The target is a DUF177 domain-containing protein from Elioraea, and the sequence shown may be a single domain of it. Its binding site combines helix and strand surfaces with long loops, mixing charged side chains with exposed nonpolar ones.

Target sequence: MSPAPEFSRRIEAGRLRDGGERVTIAATEGERAALAQRLGIEAMALLEASVGLTPVGAGVVAAEGEVRARVTQVCVVSLEPFEQALEIPLRLVFRPGTEADLVADQTIDPESEDEVPYEGGRFDLGEAVVETLALALDPWPRSPGAVLELPPPTGPAGTGPFAVLARRRRG

The starting design, a 64-residue minibinder with two helices joined by a loop: SEEEERELRRLNRIYRAGLEKLLDILDKYGKTRKQREMIEDKMVEGMREYLKEFREIRRRHRRQ

A model of the two together, with the target as the first chain:
């Protein structure tokens, strides 16, 4: 059983202006909570995107824009939550067809590697934004300044690892 | 030593968890070559940092 996409924003490719248009989407609080669970992060305070969508023929739509997110991840070192602000470029192409068609095109034309397939005349910009965010998340999140805690040396404490911390404070 | 082994096990758990996340992301989201390269680059960077921290732990405990 596959759940429905949490942040679905379907766009009818055939209704886009010939010269293109800019679309702004933002996730609601409920959508952000569901996405945080899907992505395995502590929280998501913001997810929005501003994307220029330009039809380029045969149902193909070029997308270029920016994803902005504010997420809370758990630091792998301190085990404490911390917030990160992310600004992620989005550059991809929506192409009618299946994933199998896309893989075949990538073998022949390397420029098609940024293409996202869609069926039924509508593509899901929200899902593309979520995928862009998922690819950008840090798999080993570390809050700024966090270092892996080392046991103190048995001799005079703080000469090696502690000196690094002292230098950081002066800087 | 027992302390060294504990530190290495903790290090391994941290990096294994992140690698498992990247593999899951690759499986679910690595549809284009560029997307796969982004994920693979993160894996390479993670391995480099893991080896750096692994060597640091081994160096500290070599005299025990």

A model that predicts structures supplies every pose and binding outcome here, so none is measured. Each variant is made from the best design so far, called the incumbent, and compared with it. Edited residues always belong to the binder.

## Position 42

What does the charge reversal Lys42 to Glu do? This lysine in the second helix grazes target Leu135, Ala136, Leu137 and Trp140.

The variant is inferior by the score and is dropped. It has no reliable pose, but nearby backbone carbonyls may suit a positive hydrogen-bond donor better than an acid.

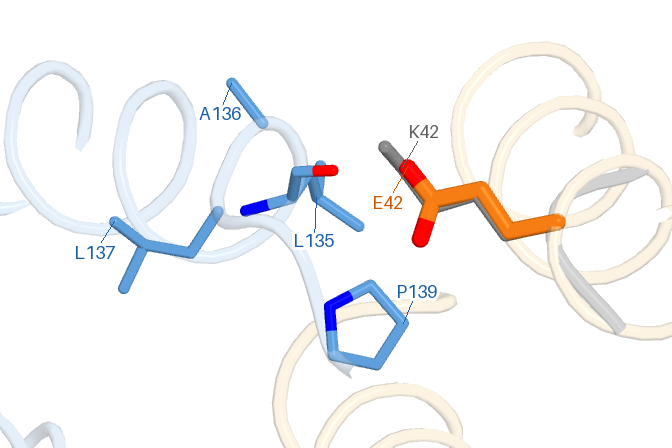
Lys42 to Glu, overlaid on the earlier pose, with the old side chain gray, the new one orange, and target Leu135, Ala136, Leu137 and Pro139 blue. Here and below, any dashes link polar atoms that lie close in one sampled model; the text goes by what most predictions agree on, which may be fewer bonds.

## Positions 31 and 33

How does the loop respond to Lys31 to Gly with Arg33 to Gln? Lys31 forms a salt bridge with target Glu131, while Arg33 brushes target Gln106 and Pro110.

By the score the pair is inferior, so the incumbent stays. The binder cannot be placed with confidence. Losing positive charge near an acidic surface, or loosening the loop with glycine, could be responsible.

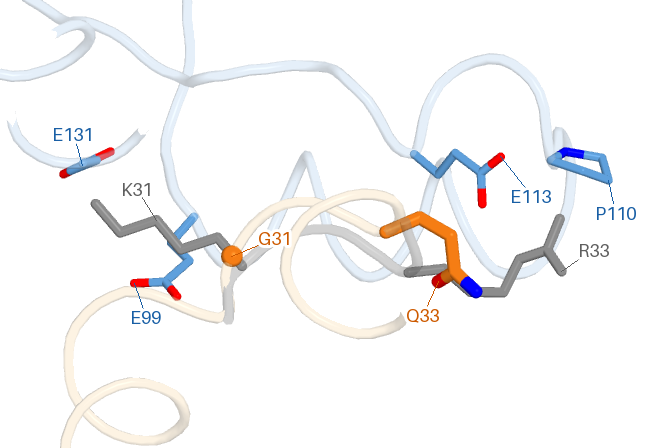
Lys31 to Gly and Arg33 to Gln, overlaid on the earlier pose near target Glu99, Pro110, Glu113 and Glu131.

## Position 7

What comes of Glu7 to Met in the first helix, where the glutamate just reaches target Leu150?

The score is essentially unchanged, and the edit is not kept. Methionine finds no lasting partner, which may explain the tie. Elsewhere, binder Lys31 switches its salt bridge from target Glu131 to Glu99.

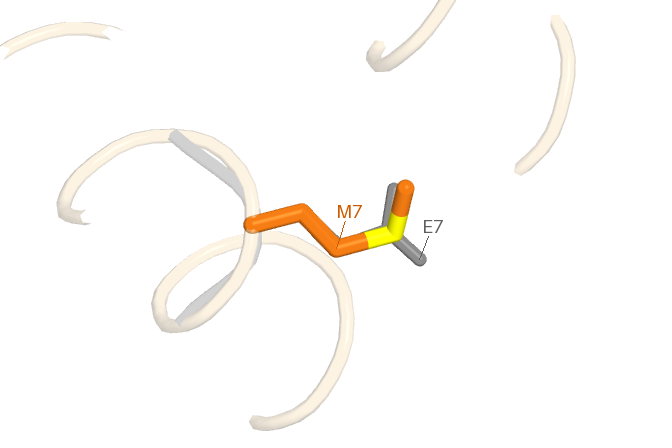
Glu7 to Met, with the old binder overlaid on the new pose and no target residue near enough to draw.

## Position 33

Does Arg33 to Asn matter, given this loop residue's faint contact with target Gln106 and Pro110?

The variant comes out about level with the incumbent, which stays. The pose shifts, yet asparagine skims the same residues, suggesting that the arginine's charge contributes little here.

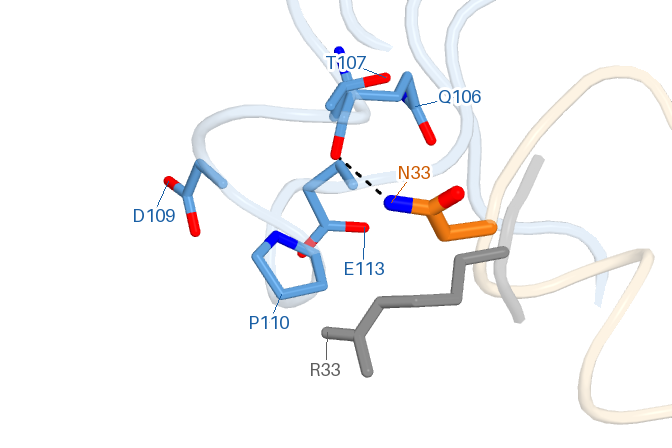
Arg33 to Asn beside target Gln106, Thr107, Asp109, Pro110 and Glu113.

## Position 35

What about Gln35 to Arg, early in the second helix? The glutamine rests against target Leu135.

This variant is superior by the score and becomes the incumbent. Arg35 lies against target Leu135 and Asp114 and forms salt bridges with Asp114 and Glu131. The pose shifts, and binder Lys34 leaves target Asp114. Arginine probably fits because its long stem covers the leucine while its positive tip reaches the acids.

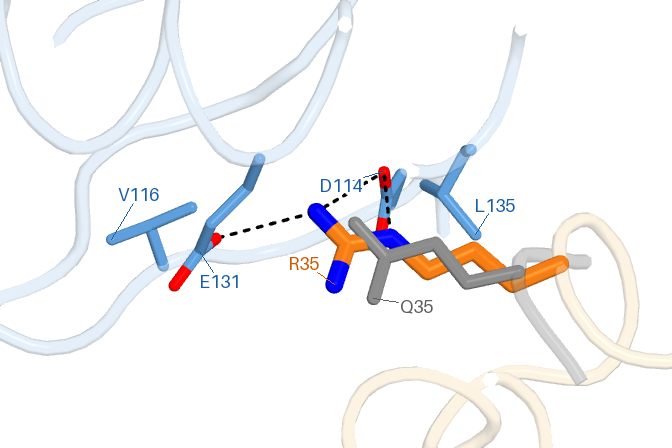
Gln35 to Arg among target Asp114, Val116, Glu131 and Leu135.

## Positions 33 and 35

What follows from Arg33 to Pro plus Arg35 to Gln? Arg33 now leans on target Pro110, and Arg35 engages target Asp114, Glu131 and Leu135.

The result is far inferior by the score, and both arginines stay. In a shifted pose, Pro33 meets target Gln106 and Gln35 retains only Leu135. The lost salt bridges probably account for part of the drop, and proline may also constrain the loop.

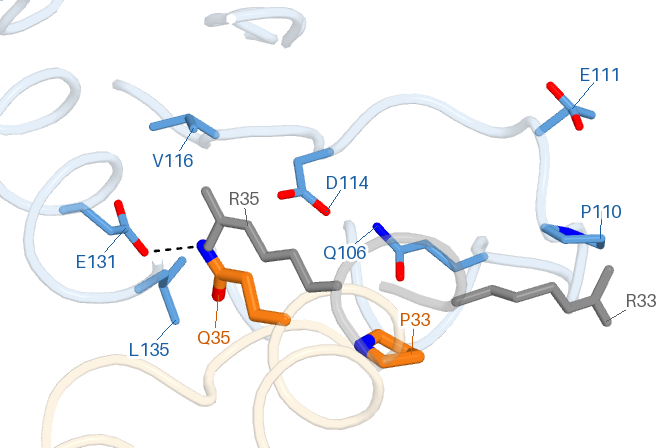
Arg35 to Gln and Arg33 to Pro, with target residues including Gln106, Pro110, Asp114, Glu131 and Leu135.

## Positions 7, 15 and 35

How do Glu7 to Gln, Tyr15 to Ile and Arg35 to Gln fare together? Glu7 has no regular partner, and Arg35 holds its salt bridges. Tyr15, in the first helix, lies against target Trp140, makes a backbone hydrogen bond to it, and also hydrogen-bonds to target Arg142.

They prove inferior by the score and are discarded. The pose moves, Gln7 stays free, and Gln35 only grazes target Asp114 and Leu135. Ile15 keeps just the backbone bond, while binder Leu19 settles against target Trp140. Losing either the salt bridges or the aromatic ring could explain the decline.

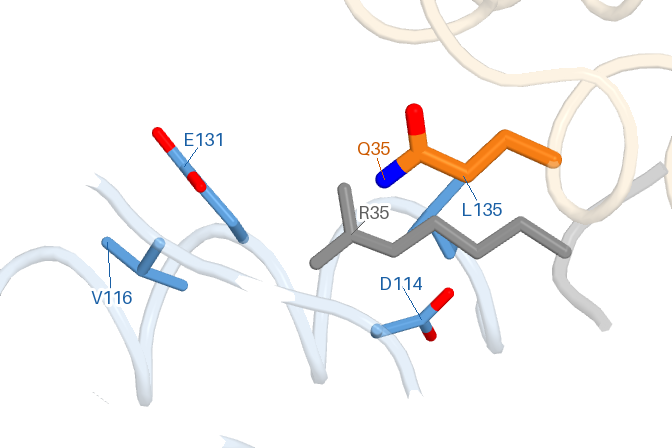
Arg35 to Gln near target Asp114, Val116, Glu131 and Leu135.

## Positions 3 and 46

What happens with Glu3 to Ile and Gly46 to His, one in each helix? Glu3 lightly contacts target Thr154, as Gly46 does target Trp140.

The score marks this variant inferior, leaving the incumbent in place. Ile3 has no stable contact, and His46 presses on target Trp140. As the pose shifts, that tryptophan loses its backbone hydrogen bonds from binder Ile14 and Tyr15 and its packing with binder Leu22. Glycine may leave room that the tryptophan needs.

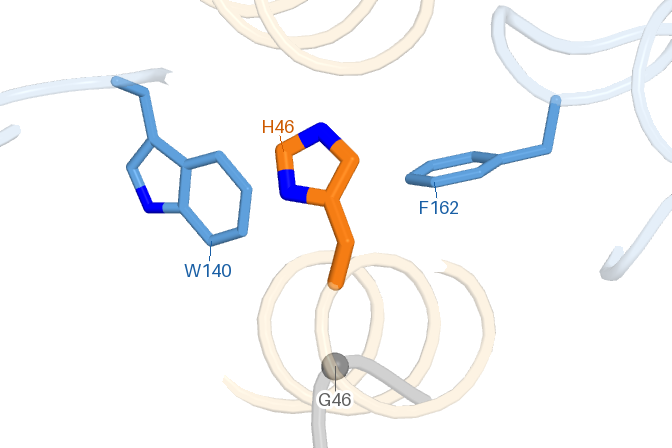
Gly46 to His beside target Trp140 and Phe162.

## A ring at position 35

What does Arg35 to Tyr do where the arginine spans target Asp114, Glu131 and Leu135?

Tyrosine is far inferior by the score, so Arg35 remains. No dependable pose emerges. Like glutamine, tyrosine lacks the charge to pair with the acids, and its rigid ring may also fit poorly.

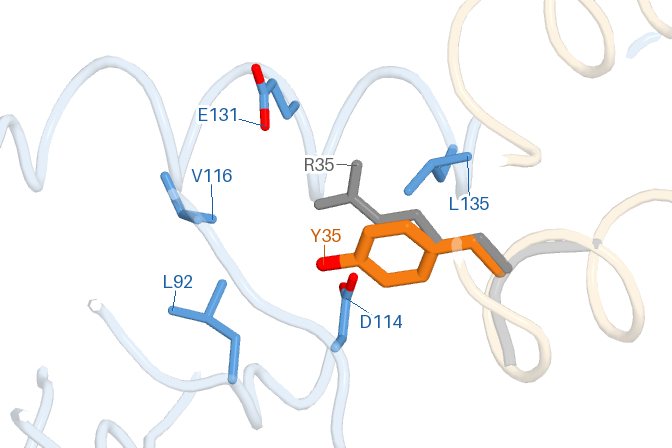
Arg35 to Tyr, overlaid on the earlier pose near target Leu92, Asp114, Val116, Glu131 and Leu135.

## Positions 3 and 7

How does the first helix take Glu3 to Asp with Glu7 to Met? Glu3 skims target Thr154, and Glu7 has no persistent contact.

Superior by the score, this variant takes over as incumbent. Asp3 has no steady partner, but in the shifted pose Met7 nestles against target Glu149 and Leu150. That packing plausibly helps. Since Met7 alone made no difference earlier, any benefit may depend on Asp3 or Arg35.

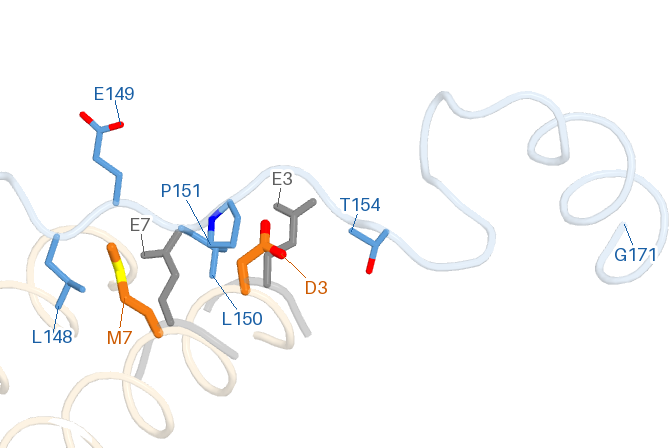
Glu7 to Met and Glu3 to Asp, with target residues including Leu148, Glu149, Leu150 and Thr154.

## Positions 6, 18 and 34

What is the effect of Arg6 to Tyr, Gly18 to Tyr and Lys34 to Gln? In the first helix, Arg6 is unengaged and Gly18 just meets target Pro139 and Trp140. In the second, Lys34 now rests on target Glu113 and Asp114.

The combination is far inferior by the score and is set aside. Tyr6 reaches target Leu150, Tyr18 covers target Pro139 and Trp140, and Gln34 adds hydrogen bonds to target Ser112 and Glu113. However, the pose shifts, breaking the backbone bonds from binder Ile14 and Tyr15 to target Trp140, along with Tyr15's bond to target Arg142. As at position 46, replacing a glycine may displace contacts worth more than those gained.

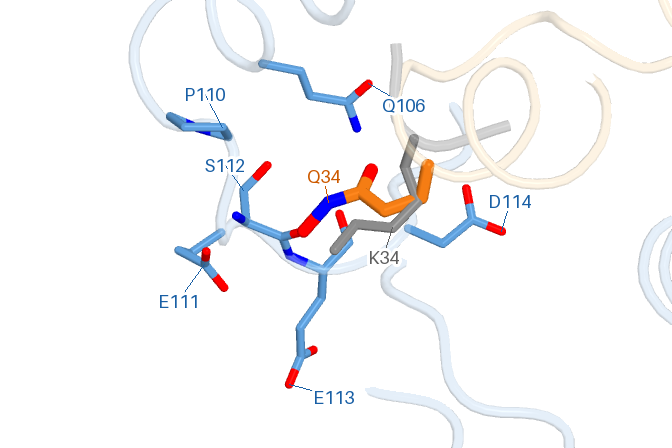
Lys34 to Gln, with target residues including Ser112, Glu113 and Asp114.

## Positions 13, 19 and 25

Where do Arg13 to Glu, Leu19 to Phe and Ile25 to Val lead? All sit in the first helix, where Arg13 has no regular partner, Leu19 brushes target Trp140, and Ile25 grazes target Ala134 and Leu135.

The variant is superior by the score, and all three edits carry forward. Phe19 packs against target Trp140, while Glu13 stays free and Val25 remains marginal. The pose shifts, and binder Lys31 loses its salt bridge to target Glu99. Aromatic packing is a plausible source of the gain, though no variant isolates it.

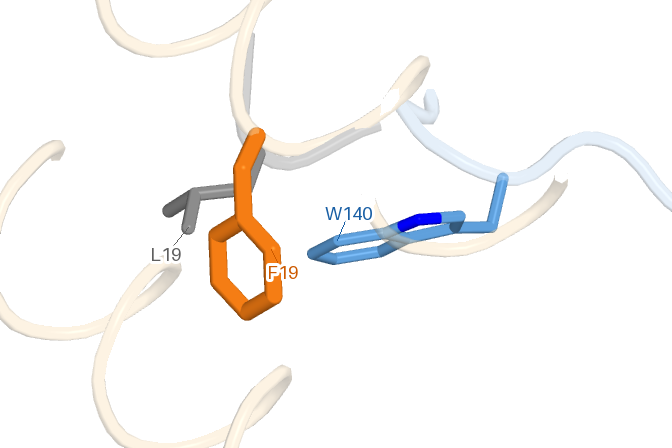
Leu19 to Phe beside target Trp140.

## Positions 31, 33 and 42

What if Lys31 to Tyr, Arg33 to Trp and Lys42 to Tyr come together? Lys31 lies against target Glu99, Arg33 skims target Gln106 and Thr107, and Lys42 hydrogen-bonds to the backbone of target Leu135.

By the score, this variant is far inferior, and the incumbent holds. Its placement is too uncertain to read contacts from. Trading flexible, positive side chains for bulky rings may suit this acidic surface poorly.

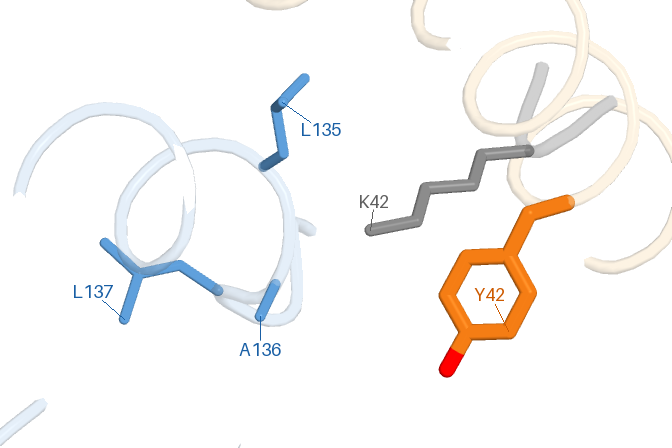
Lys42 to Tyr, overlaid on the earlier pose by target Leu135, Ala136 and Leu137.

## Positions 10 and 21

How do Arg10 to Tyr and Lys21 to Pro affect the first helix? Arg10 hydrogen-bonds to the backbones of target Val77 and Glu149 and leans on Leu148, while Lys21 rests on target Pro139.

The pair is far inferior by the score and is not kept. In an altered pose, Tyr10 touches target Leu148 and Pro151 without those hydrogen bonds, and Pro21 has no lasting contact. Both losses may matter, and a mid-helix proline probably distorts the backbone as well.

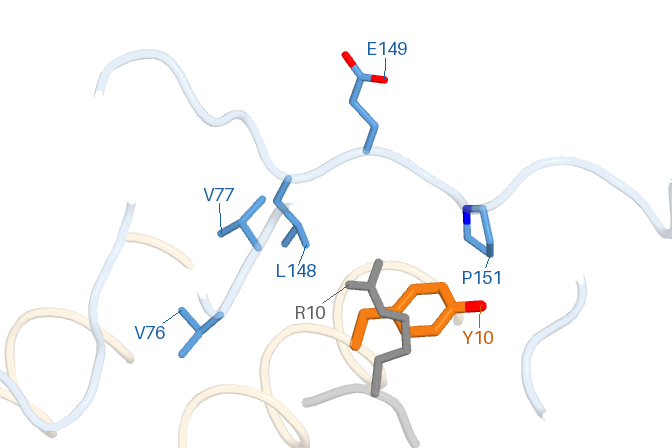
Arg10 to Tyr among target Val76, Val77, Leu148, Glu149 and Pro151.

## Position 52

Does Lys52 to Arg change anything at a second-helix site with no consistent target contact?

The two designs are roughly tied by the score, so Lys52 stays. Arg52 is equally unengaged, although binder Thr32 picks up contact with target Gln106. Keeping the same charge away from the interface presumably alters little.

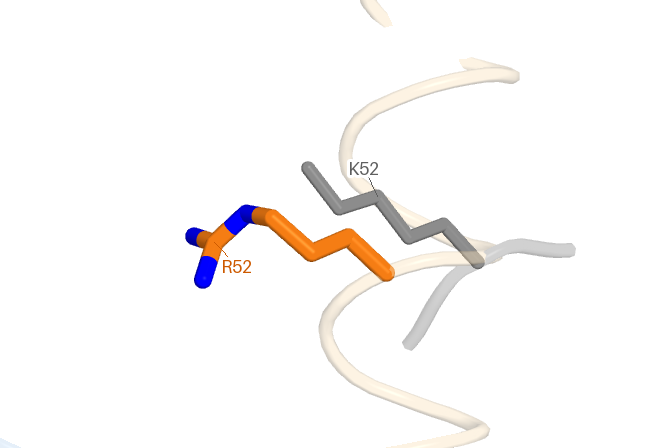
Lys52 to Arg, with no target residue close enough to show.

## Positions 22 and 53

What results from Leu22 to Ala with Glu53 to Val? Leu22, in the first helix, covers target Pro139 and Trp140. Glu53, in the second, forms a salt bridge with target Arg142.

This variant is inferior by the score and is dropped. Ala22 reaches only target Pro139, and Val53 trades the salt bridge for contact with target Leu165. Binder Lys42 gains contacts while Met7 and Lys34 lose some. Reduced packing on the tryptophan and the missing charge pair are both plausible costs.

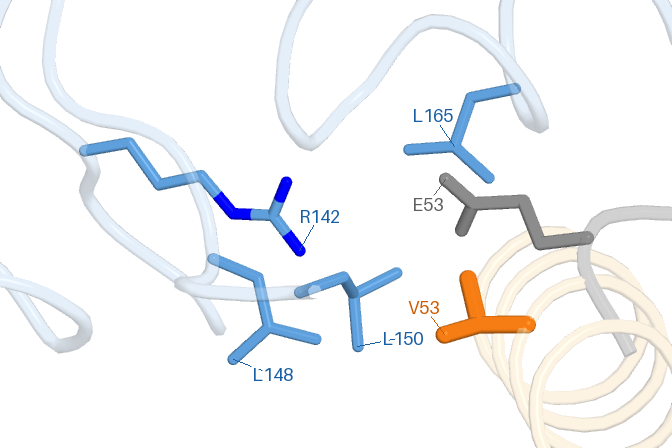
Glu53 to Val near target Arg142, Leu148, Leu150 and Leu165.

## Positions 10 and 53

How do Arg10 to Pro and Glu53 to Asp compare with the incumbent? Arg10 engages target Val77, Leu148 and Glu149, and Glu53 pairs with target Arg142.

They are inferior by the score, and neither is adopted. Asp53 preserves the salt bridge and also meets target Leu148. Pro10 has no stable partner, and binder Met7 loses target Leu148 and Leu150, making the proline the likelier cause.

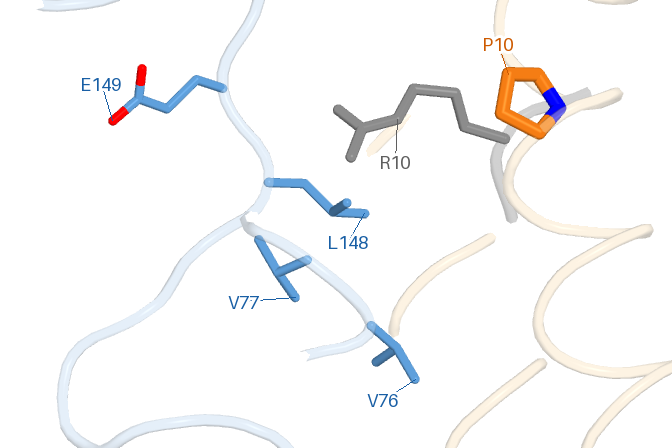
Arg10 to Pro beside target Val76, Val77, Leu148 and Glu149.

## The resulting design

The best design carries Glu3 to Asp, Glu7 to Met, Arg13 to Glu, Leu19 to Phe, Ile25 to Val and Gln35 to Arg. It is far superior to the start by the score, and its interface is predicted with confidence.

Final sequence: SEDEERMLRRLNEIYRAGFEKLLDVLDKYGKTRKRREMIEDKMVEGMREYLKEFREIRRRHRRQ

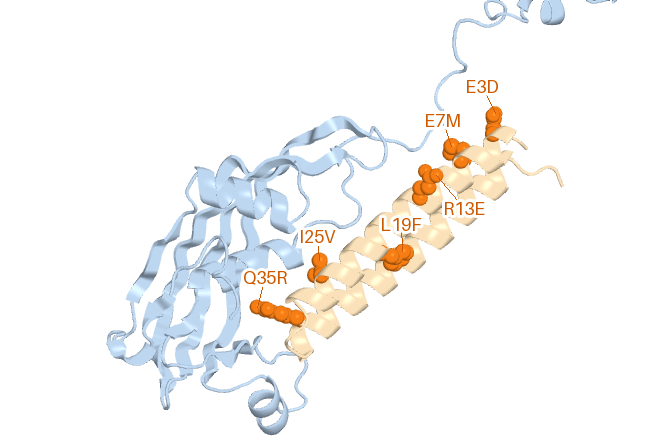
The final complex, with the target pale blue, the binder pale orange, and side chains that differ from the start as orange spheres.

What does this target want from a binder? The predictions most clearly favor arginine at binder position 35, bridging target Asp114 and Glu131 while covering Leu135. They also prefer lysine to glutamate at position 42, beside the backbone of target Leu135.

The remaining preferences rest on combined edits and are less certain. Around target Pro139 and Trp140, the predictions favor aromatic or other large nonpolar side chains at binder positions 15, 19 and 22, with the backbone bonds from Ile14 and Tyr15 intact. Farther along, they favor Arg10 as a donor to the target backbone, a flexible nonpolar Met7 against target Leu148 to Leu150, and an acid at position 53 facing target Arg142.

They weigh against bulky replacements for binder Gly18 and Gly46, prolines within the first helix, and stripping positive charge from positions 31, 35 and 42. Added contacts appear to be a poor trade when they cost the backbone bonds to target Trp140.